# Side chains at the interface of an antibody Fv and a HigA antidote protein

The target is a HigA-family addiction module antidote protein from Eggerthellaceae, or possibly one domain of it.

Target sequence: MILVSREPVHPGEFLREDYMPELGLTVATLAKRLGVSRQTVNDIVREKRGLSPEMCLRLGRLFGTTPQFWMNMQSKVDIWDSLALHEDEVMAIEPIEIAAIA

Starting Fv, numbered sequentially along each chain: VH: QVQLVQSGAEVKKPGASVKVSCKASGYTFTDYPLHWVRQAPGQGLEWMGYILPKSGTAKYNEKFKGKATMTSDTSASTAYMELSSLRSDDTAVYYCARLDFDDGVFDYWGQGTTVTVSS VL: DIVMTQSPSTLSASVGDRVTITCKASQSISDLLAWYQQKPGKAPKLLISDAKTLQSGVPSRFSGSGSGTEFTLTISSLQPDDFATYFCQQADGYPLTFGQGTKLEIK

Modelled complex:
């Protein structure tokens, strides 16, 4: 089964709603700590920009997580967004019976 | 419009406690930390800490740990600060203020609550 | 703790004067500085954020400058409504800290 059942949480939302308030961070102070522009952070927390692998490394270092923690959230969003654009094309693909391959 | 309305002035004896309220309106109460700032007579402003209404977590300036307890009631859009074991040097105006998420400034303030501690 | 030091503590001036108030941080705070105006018996009012950004409804005679450790609030032509106490506040780190205030008095 390929379809996801519901829209995933965007990592920008998770930052804005969870990490930043709990740590007392603002857009300005997060940008300073990450070594990036305020515009970059603002675009992320407003869900206008996804996380690059480099940003996932920076967030992992800053917050003491793995970079994969952040990348996994971004991947779910990317798959969801791609499905919204390509659903008919994807659903036209016939599944292969996996038992026949194994 | 954003508005923070605080409870009225209090006169207390040393050793008592007081609970100041701050009712928020005009914005989503759970989206912003609510901070407390005090101003002793003729003095400057001193940051005390904040409450996160969504989680109920409070963070304190080390100077006020054990003195202040910050809570909130999300159903009433109201934050509270309780001051315990009052002393005469706790006499001050106490403000609640909303911290702007983008730049960390206080864009809206309550009118202040005067707490007077005298024997 | 980041110590914010204002100067002068009291400033006497006349209507029409250009006045400046200085705020010094004990370490770099980038541009993460706010200026507030407080009149007697009133809560502080935000004038300037990010060292230089004038808030909506604040007269253009107010301006801010500086970055790093030294910051200045300027009133280009003092008006009667401007006699108040002014505070800076750093927004870079916790605990959040304020300058001790500058009382601007009529001469």
């Amino acid at each position: 089964m390929i379809l996801v059942s519901r829209e995933p949480v965007h990592p920008g939302e998770f930052l804005r709603e969870d990490y930043m308030p709990e740590l007392g961070l603002t857009v300005a102070t997060l940008a300073k700590r990450l070594g990036v522009s305020r515009q970059t952070v603002n675009d992320i927390v407003r869900e206008k920009r996804g996380l690059s692998p480099e940003m996932c490394l920076r967030l992992g270092r800053l917050f003491g997580t793995t970079p994969q923690f952040w990348m996994n959230m971004q991947s779910k969003v990317d798959i969801w967004d791609s499905l919204a654009l390509h659903e008919d094309e994807v659903m036209a693909i016939e599944p292969i019976e996996i038992a026949a391959i194994a | 419009q954003v508005q923070l309305v605080q409870s009225g002035a209090e006169v207390k004896k040393p050793g008592a406690s007081v609970k100041v309220s701050c009712k928020a309106s005009g914005y989503t109460f759970t989206d912003y930390p609510l901070h407390w700032v005090r101003q002793a007579p003729g003095q400057g402003l001193e940051w005390m800490g904040y409450i996160l209404p969504k989680s109920g977590t409070a963070k304190y300036n080390e100077k006020f740990k054990g003195k202040a307890t910050m809570t909130s009631d999300t159903s009433a859009s109201t934050a509270y600060m309780e001051l315990s074991s009052l002393r005469s040097d706790d006499t001050a105006v106490y403000y609640c203020a909303r911290l702007d998420f983008d730049d960390g400034v206080f864009d809206y303030w309550g009118q202040g609550t005067t707490v007077t501690v005298s024997s | 703790d980041i110590v914010m030091t204002q100067s002068p503590s009291t400033l006497s001036a006349s209507v029409g004067d250009r006045v400046t108030i200085t705020c010094k941080a004990s370490q770099s705070i980038s541009d993460l500085l706010a200026w507030y105006q407080q009149k007697p018996g009133k809560a502080p009012k935000l004038l300037i954020s990010d060292a230089k950004t004038l808030q909506s409804g604040v007269p253009s005679r107010f301006s801010g400058s500086g970055s790093g450790t030294e910051f200045t609030l300027t009133i280009s032509s003092l008006q009667p409504d401007d006699f108040a106490t002014y505070f800076c506040q750093q927004a870079d780190g916790y605990p959040l800290t304020f300058g001790q205030g500058t009382k601007l008095e009529i001469k």

Every statement about binding here rests on a computed assessment of the interface, and the structures too are predicted rather than measured.

## The light chain at target K32 and the hydrophobic contacts

What happens with light-chain S30Q, which lengthens a serine that hydrogen-bonds to target K32? Predicted binding is far weaker than for the starting design, which serves as the reference until a variant improves on it. The variant has no reliable modelled pose, so the glutamine's contacts are unknown. Glutamine can also accept a hydrogen bond, but its extra length may put the acceptor in the wrong place for this lysine.

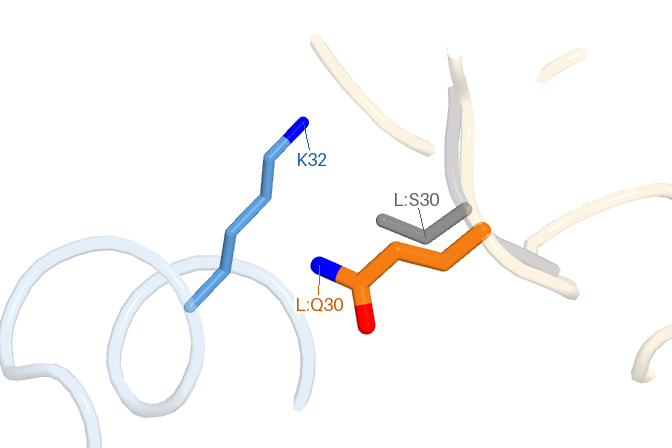
Light-chain S30Q beside target K32, with the old side chain in gray, the new one in orange and the target in blue. Each close-up shows one of several predicted models, with close polar atoms joined by dashes; the text goes by what most predictions agree on, which may be fewer bonds.

Can heavy-chain F101H and light-chain Y94R supply polar alternatives to two aromatic residues? F101 rests against target R16, M20 and V27 and shares a backbone hydrogen bond with V27, while Y94 lies against target G24 and hydrogen-bonds to its backbone. Together the changes greatly reduce predicted binding, and the Fv cannot be placed with confidence. Histidine probably covers the nonpolar patch poorly, and arginine brings a charge where a ring used to fit, but this round cannot separate the two effects.

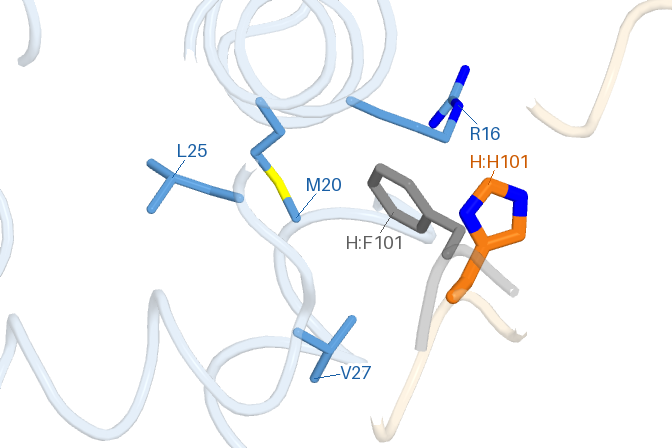
Heavy-chain F101H with target R16, M20, L25 and V27.

Heavy-chain L52 sits in CDR-H2 against P21 and E22, on a helix of the target. What does a large ring do there, in L52W? It leaves predicted binding much weaker. There is no dependable pose to inspect, though a reasonable inference is that tryptophan needs more room than this helix allows.

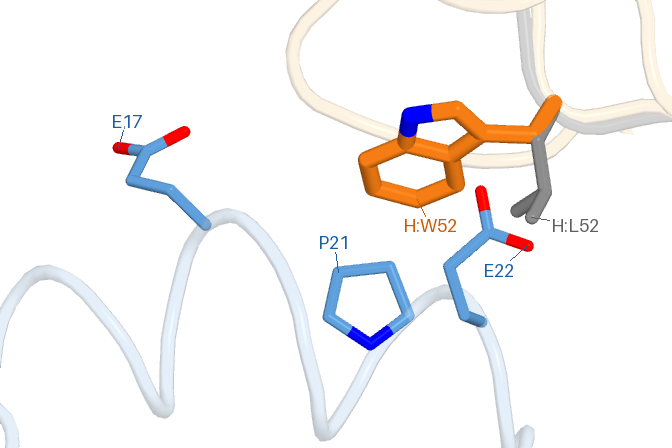
Heavy-chain L52W, laid onto the reference pose, with target E17, P21 and E22.

How does tryptophan fare at the fringe, where light-chain S28W replaces a serine that only grazes target K32? Predicted binding again falls steeply, and the modelled arrangement is uncertain. Losing so faint a contact hardly explains the result. The ring may crowd the lysine or disturb the shape of CDR-L1.

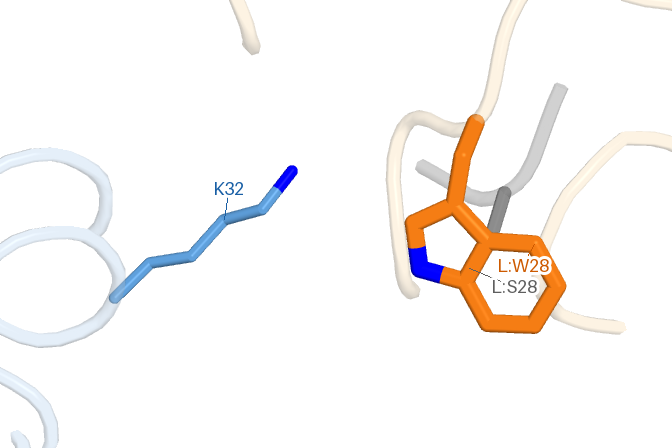
Light-chain S28W near target K32.

Light-chain D92, in CDR-L3, lies against target K32 and forms a salt bridge with it. What follows when D92Y trades the charge for a ring? The result is a large reduction in predicted binding, with no trustworthy picture of the new contacts. Tyrosine can lie along a lysine side chain but cannot balance its charge, so the salt bridge is the likely loss.

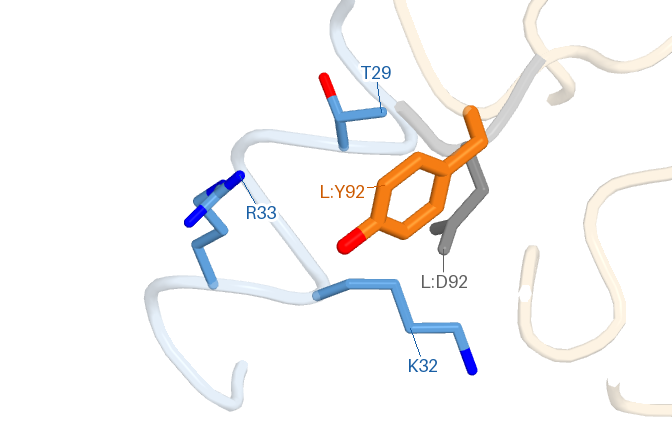
Light-chain D92Y with target T29, K32 and R33.

What about heavy-chain F101L/G104H in CDR-H3? The first change keeps a hydrophobic residue at the position facing target R16, M20 and V27, and the second adds a side chain to a glycine that brushes target T26. Predicted binding is far weaker, and no clear pose emerges. Leucine may lack the breadth of the phenyl ring, or histidine may strain a loop that relies on glycine's flexibility. The starting design is still the reference.

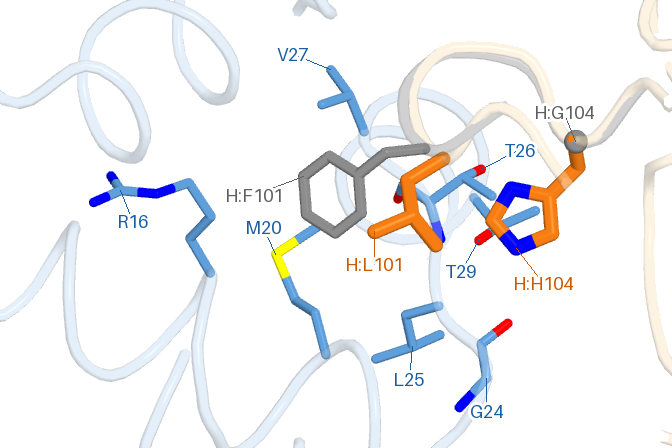
Heavy-chain F101L/G104H, laid onto the reference pose, with target residues including R16, M20, T26 and V27.

## CDR-H2 and the target from P21 to G24

Suppose the leucine against target P21 and E22 becomes shorter: what does heavy-chain L52V do? Predicted binding is improved, and this variant becomes the reference. Valine still meets both target residues, and heavy-chain P33 in CDR-H1 now settles against target P21 as well. Taken with the tryptophan result, this suggests that a compact side chain at position 52 lets the neighbouring loop approach the helix.

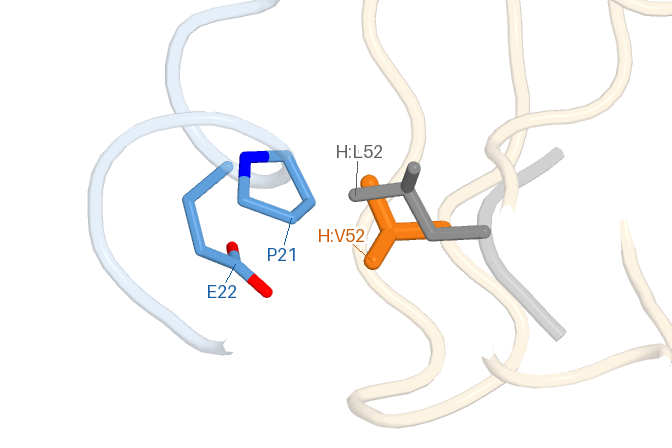
Heavy-chain L52V with target P21 and E22.

With valine in place, what comes of pairing heavy-chain Y50K with light-chain S28Y? Y50 covers target G24 and hydrogen-bonds to the backbone of target E22 and G24, whereas S28 has only its glancing contact with target K32. This round sharply reduces predicted binding and leaves the pose unresolved. A flexible lysine is probably a poor substitute for a ring lying over glycine. However, a bulky aromatic at light-chain position 28 has already proved costly alone, so either change could be responsible.

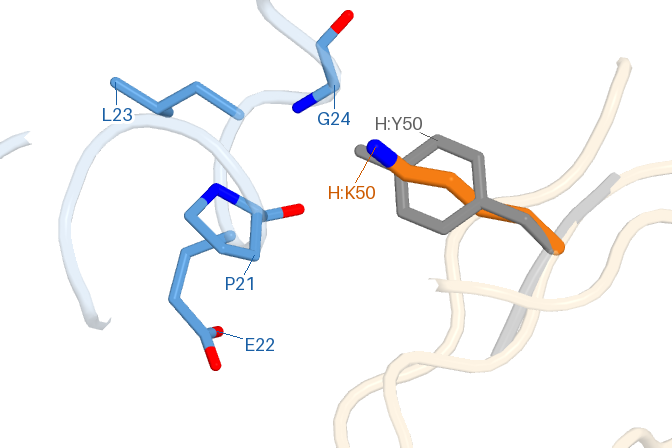
Heavy-chain Y50K, laid onto the reference pose, with target P21, E22, L23 and G24.

## CDR-L3 and the first two heavy-chain loops

Light-chain A91 makes only marginal contact with target T29. Does the modest added bulk of A91V matter? It gives stronger predicted binding, and the change joins heavy-chain L52V in the reference. Valine's contact with T29 is just as marginal, so the contacts do not explain the gain. One possibility is that the branched side chain steadies CDR-L3, which also carries D92 and Y94.

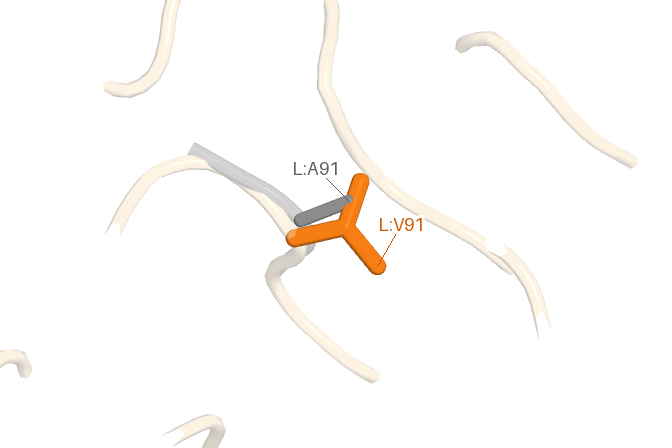
Light-chain A91V, with no target residue close enough to be drawn.

Heavy-chain D31 sits near target E17, a like charge. What if heavy-chain D31G removes that acid while light-chain V91Y enlarges the residue that skims target T29? Predicted binding is reduced, so neither change is kept. The glycine has no consistent target contact, the tyrosine still only skims T29, and heavy-chain L99 now leans on target T26. Any relief from repulsion may be outweighed by a looser CDR-H1 or by too much bulk in CDR-L3, and the effect of removing the acid alone remains unknown.

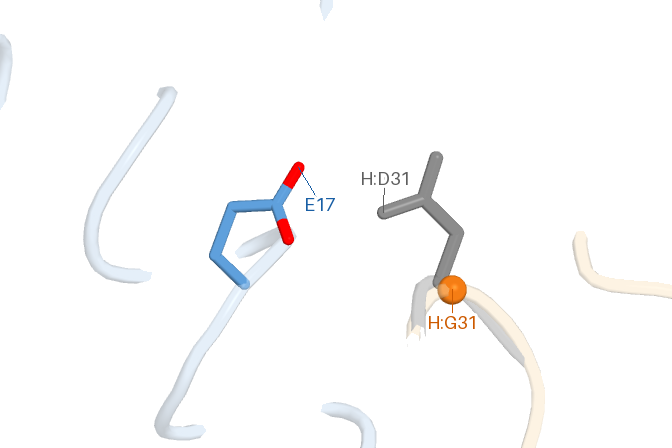
Heavy-chain D31G near target E17.

What happens when heavy-chain V52I adds a carbon against target P21 and E22, and light-chain D92Y replaces the salt-bridge partner of target K32? The pair makes predicted binding much weaker. Isoleucine keeps valine's contacts, but the tyrosine gives up K32 and just reaches target T29. Elsewhere, heavy-chain P33 comes away from target P21, and heavy-chain Y50 loses its hydrogen bond to the target E22 backbone and its packing against G24. Since D92Y is very damaging alone, it is the likelier cause, although isoleucine may contribute to the shifts around CDR-H2.

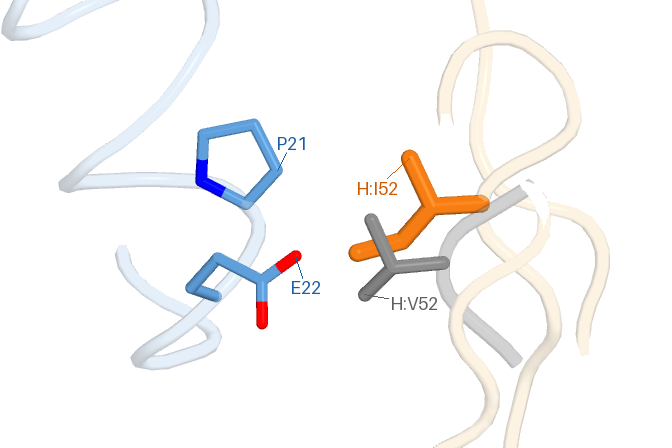
Heavy-chain V52I with target P21 and E22.

How does the same helix respond to heavy-chain P33N/T57S? In the reference, P33 rests on target P21, and T57 both touches and hydrogen-bonds to target E22. Predicted binding is stronger, and both changes are carried into the reference. Asparagine stays against P21 and adds a hydrogen bond to its backbone, which proline cannot donate. Serine keeps the bond to E22 without threonine's packing, and heavy-chain F101 loses a contact with target V45. The new backbone bond is a plausible source of the gain, but neither change is tested alone.

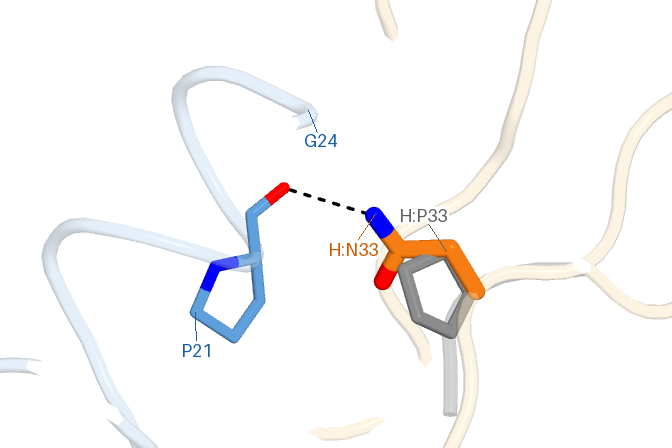
Heavy-chain P33N with target P21 and G24.

## The flanks of CDR-H3

Heavy-chain L99 has only a light touch on target T26. What does L99N do, putting a polar side chain of similar size in its place? Predicted binding drops a long way. Asparagine touches T26 just as lightly, so the target contacts offer no explanation. Leucine may provide hydrophobic support at the base of CDR-H3, helping to position heavy-chain F101 and D102.

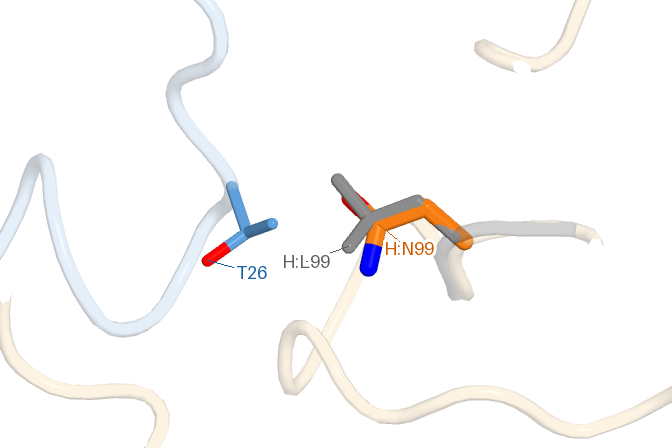
Heavy-chain L99N near target T26.

And what of heavy-chain V105S, another move from nonpolar to polar, at a residue with no lasting target contact? Predicted binding is essentially unchanged, and the reference keeps its valine. Serine does not engage the target either, which suggests that neither the interface nor the loop depends much on a hydrophobic group here.

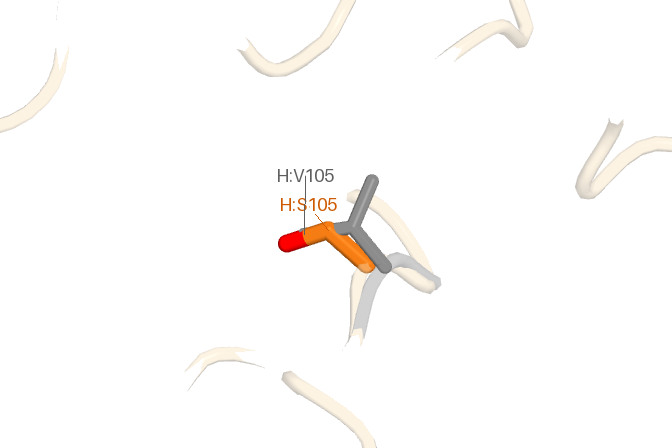
Heavy-chain V105S, with no target residue near enough to be shown.

Does charge matter at heavy-chain D100, which just brushes target T26? D100N removes it while keeping nearly the same shape, and predicted binding stays about the same. Asparagine makes the same faint contact, so the charge appears to contribute little. The reference retains the aspartate.

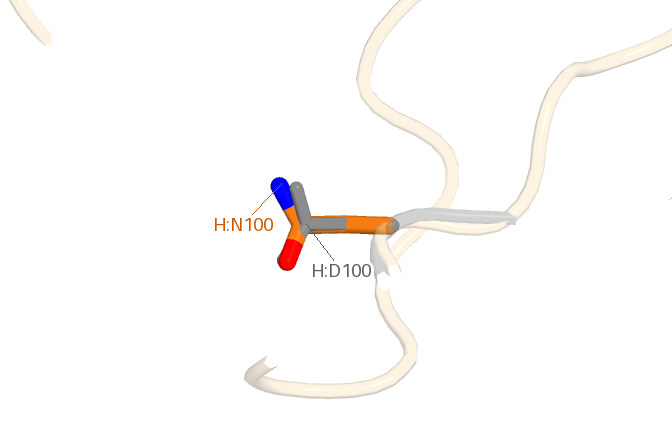
Heavy-chain D100N, with no target residue within drawing range.

## The whole interface

The best design overall carries heavy-chain P33N/L52V/T57S and light-chain A91V. Its predicted binding is far stronger than that of the starting design, and its interface is modelled with confidence.

Final Fv: VH: QVQLVQSGAEVKKPGASVKVSCKASGYTFTDYNLHWVRQAPGQGLEWMGYIVPKSGSAKYNEKFKGKATMTSDTSASTAYMELSSLRSDDTAVYYCARLDFDDGVFDYWGQGTTVTVSS VL: DIVMTQSPSTLSASVGDRVTITCKASQSISDLLAWYQQKPGKAPKLLISDAKTLQSGVPSRFSGSGSGTEFTLTISSLQPDDFATYFCQQVDGYPLTFGQGTKLEIK

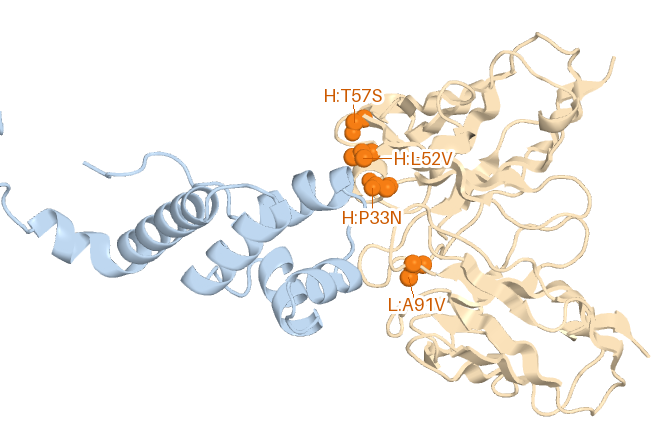
The whole final complex, with the target in pale blue, the binder in pale orange and the side chains that differ from the start as orange spheres.

So what does this target want from a binder? The predictions favor a nonpolar ring on the patch formed by target R16, M20 and V27, supplied by heavy-chain F101. Backbone hydrogen bonds join heavy-chain F101 and D102 to target V27 and A28, and D102 forms a salt bridge with target R46. Around target G24, the favored designs keep heavy-chain Y50 and light-chain Y94, which combine flat packing surfaces with hydrogen bonds to the backbone. These aromatic residues are replaced only in paired changes, so their individual importance is inferred.

Along target P21 and E22, the predictions favor compact side chains on the heavy chain: V52 for packing, N33 to reach the P21 backbone, and S55 and S57 to hydrogen-bond with E22. Opposite charges complete the site, with heavy-chain K54 and K59 meeting target E17 and E22, and light-chain D31 and D50 meeting target R38. Target K32 is best served by an acid at light-chain position 92 and a short hydrogen-bonding residue at light-chain position 30.

Residues with little target contact also count, and the predictions prefer valine at light-chain position 91 and leucine at heavy-chain position 99. They tolerate heavy-chain D100N and V105S. They disfavor large rings at heavy-chain position 52 or light-chain position 28, a longer side chain such as glutamine at light-chain position 30, a polar replacement for heavy-chain L99, and giving up the salt bridge to target K32.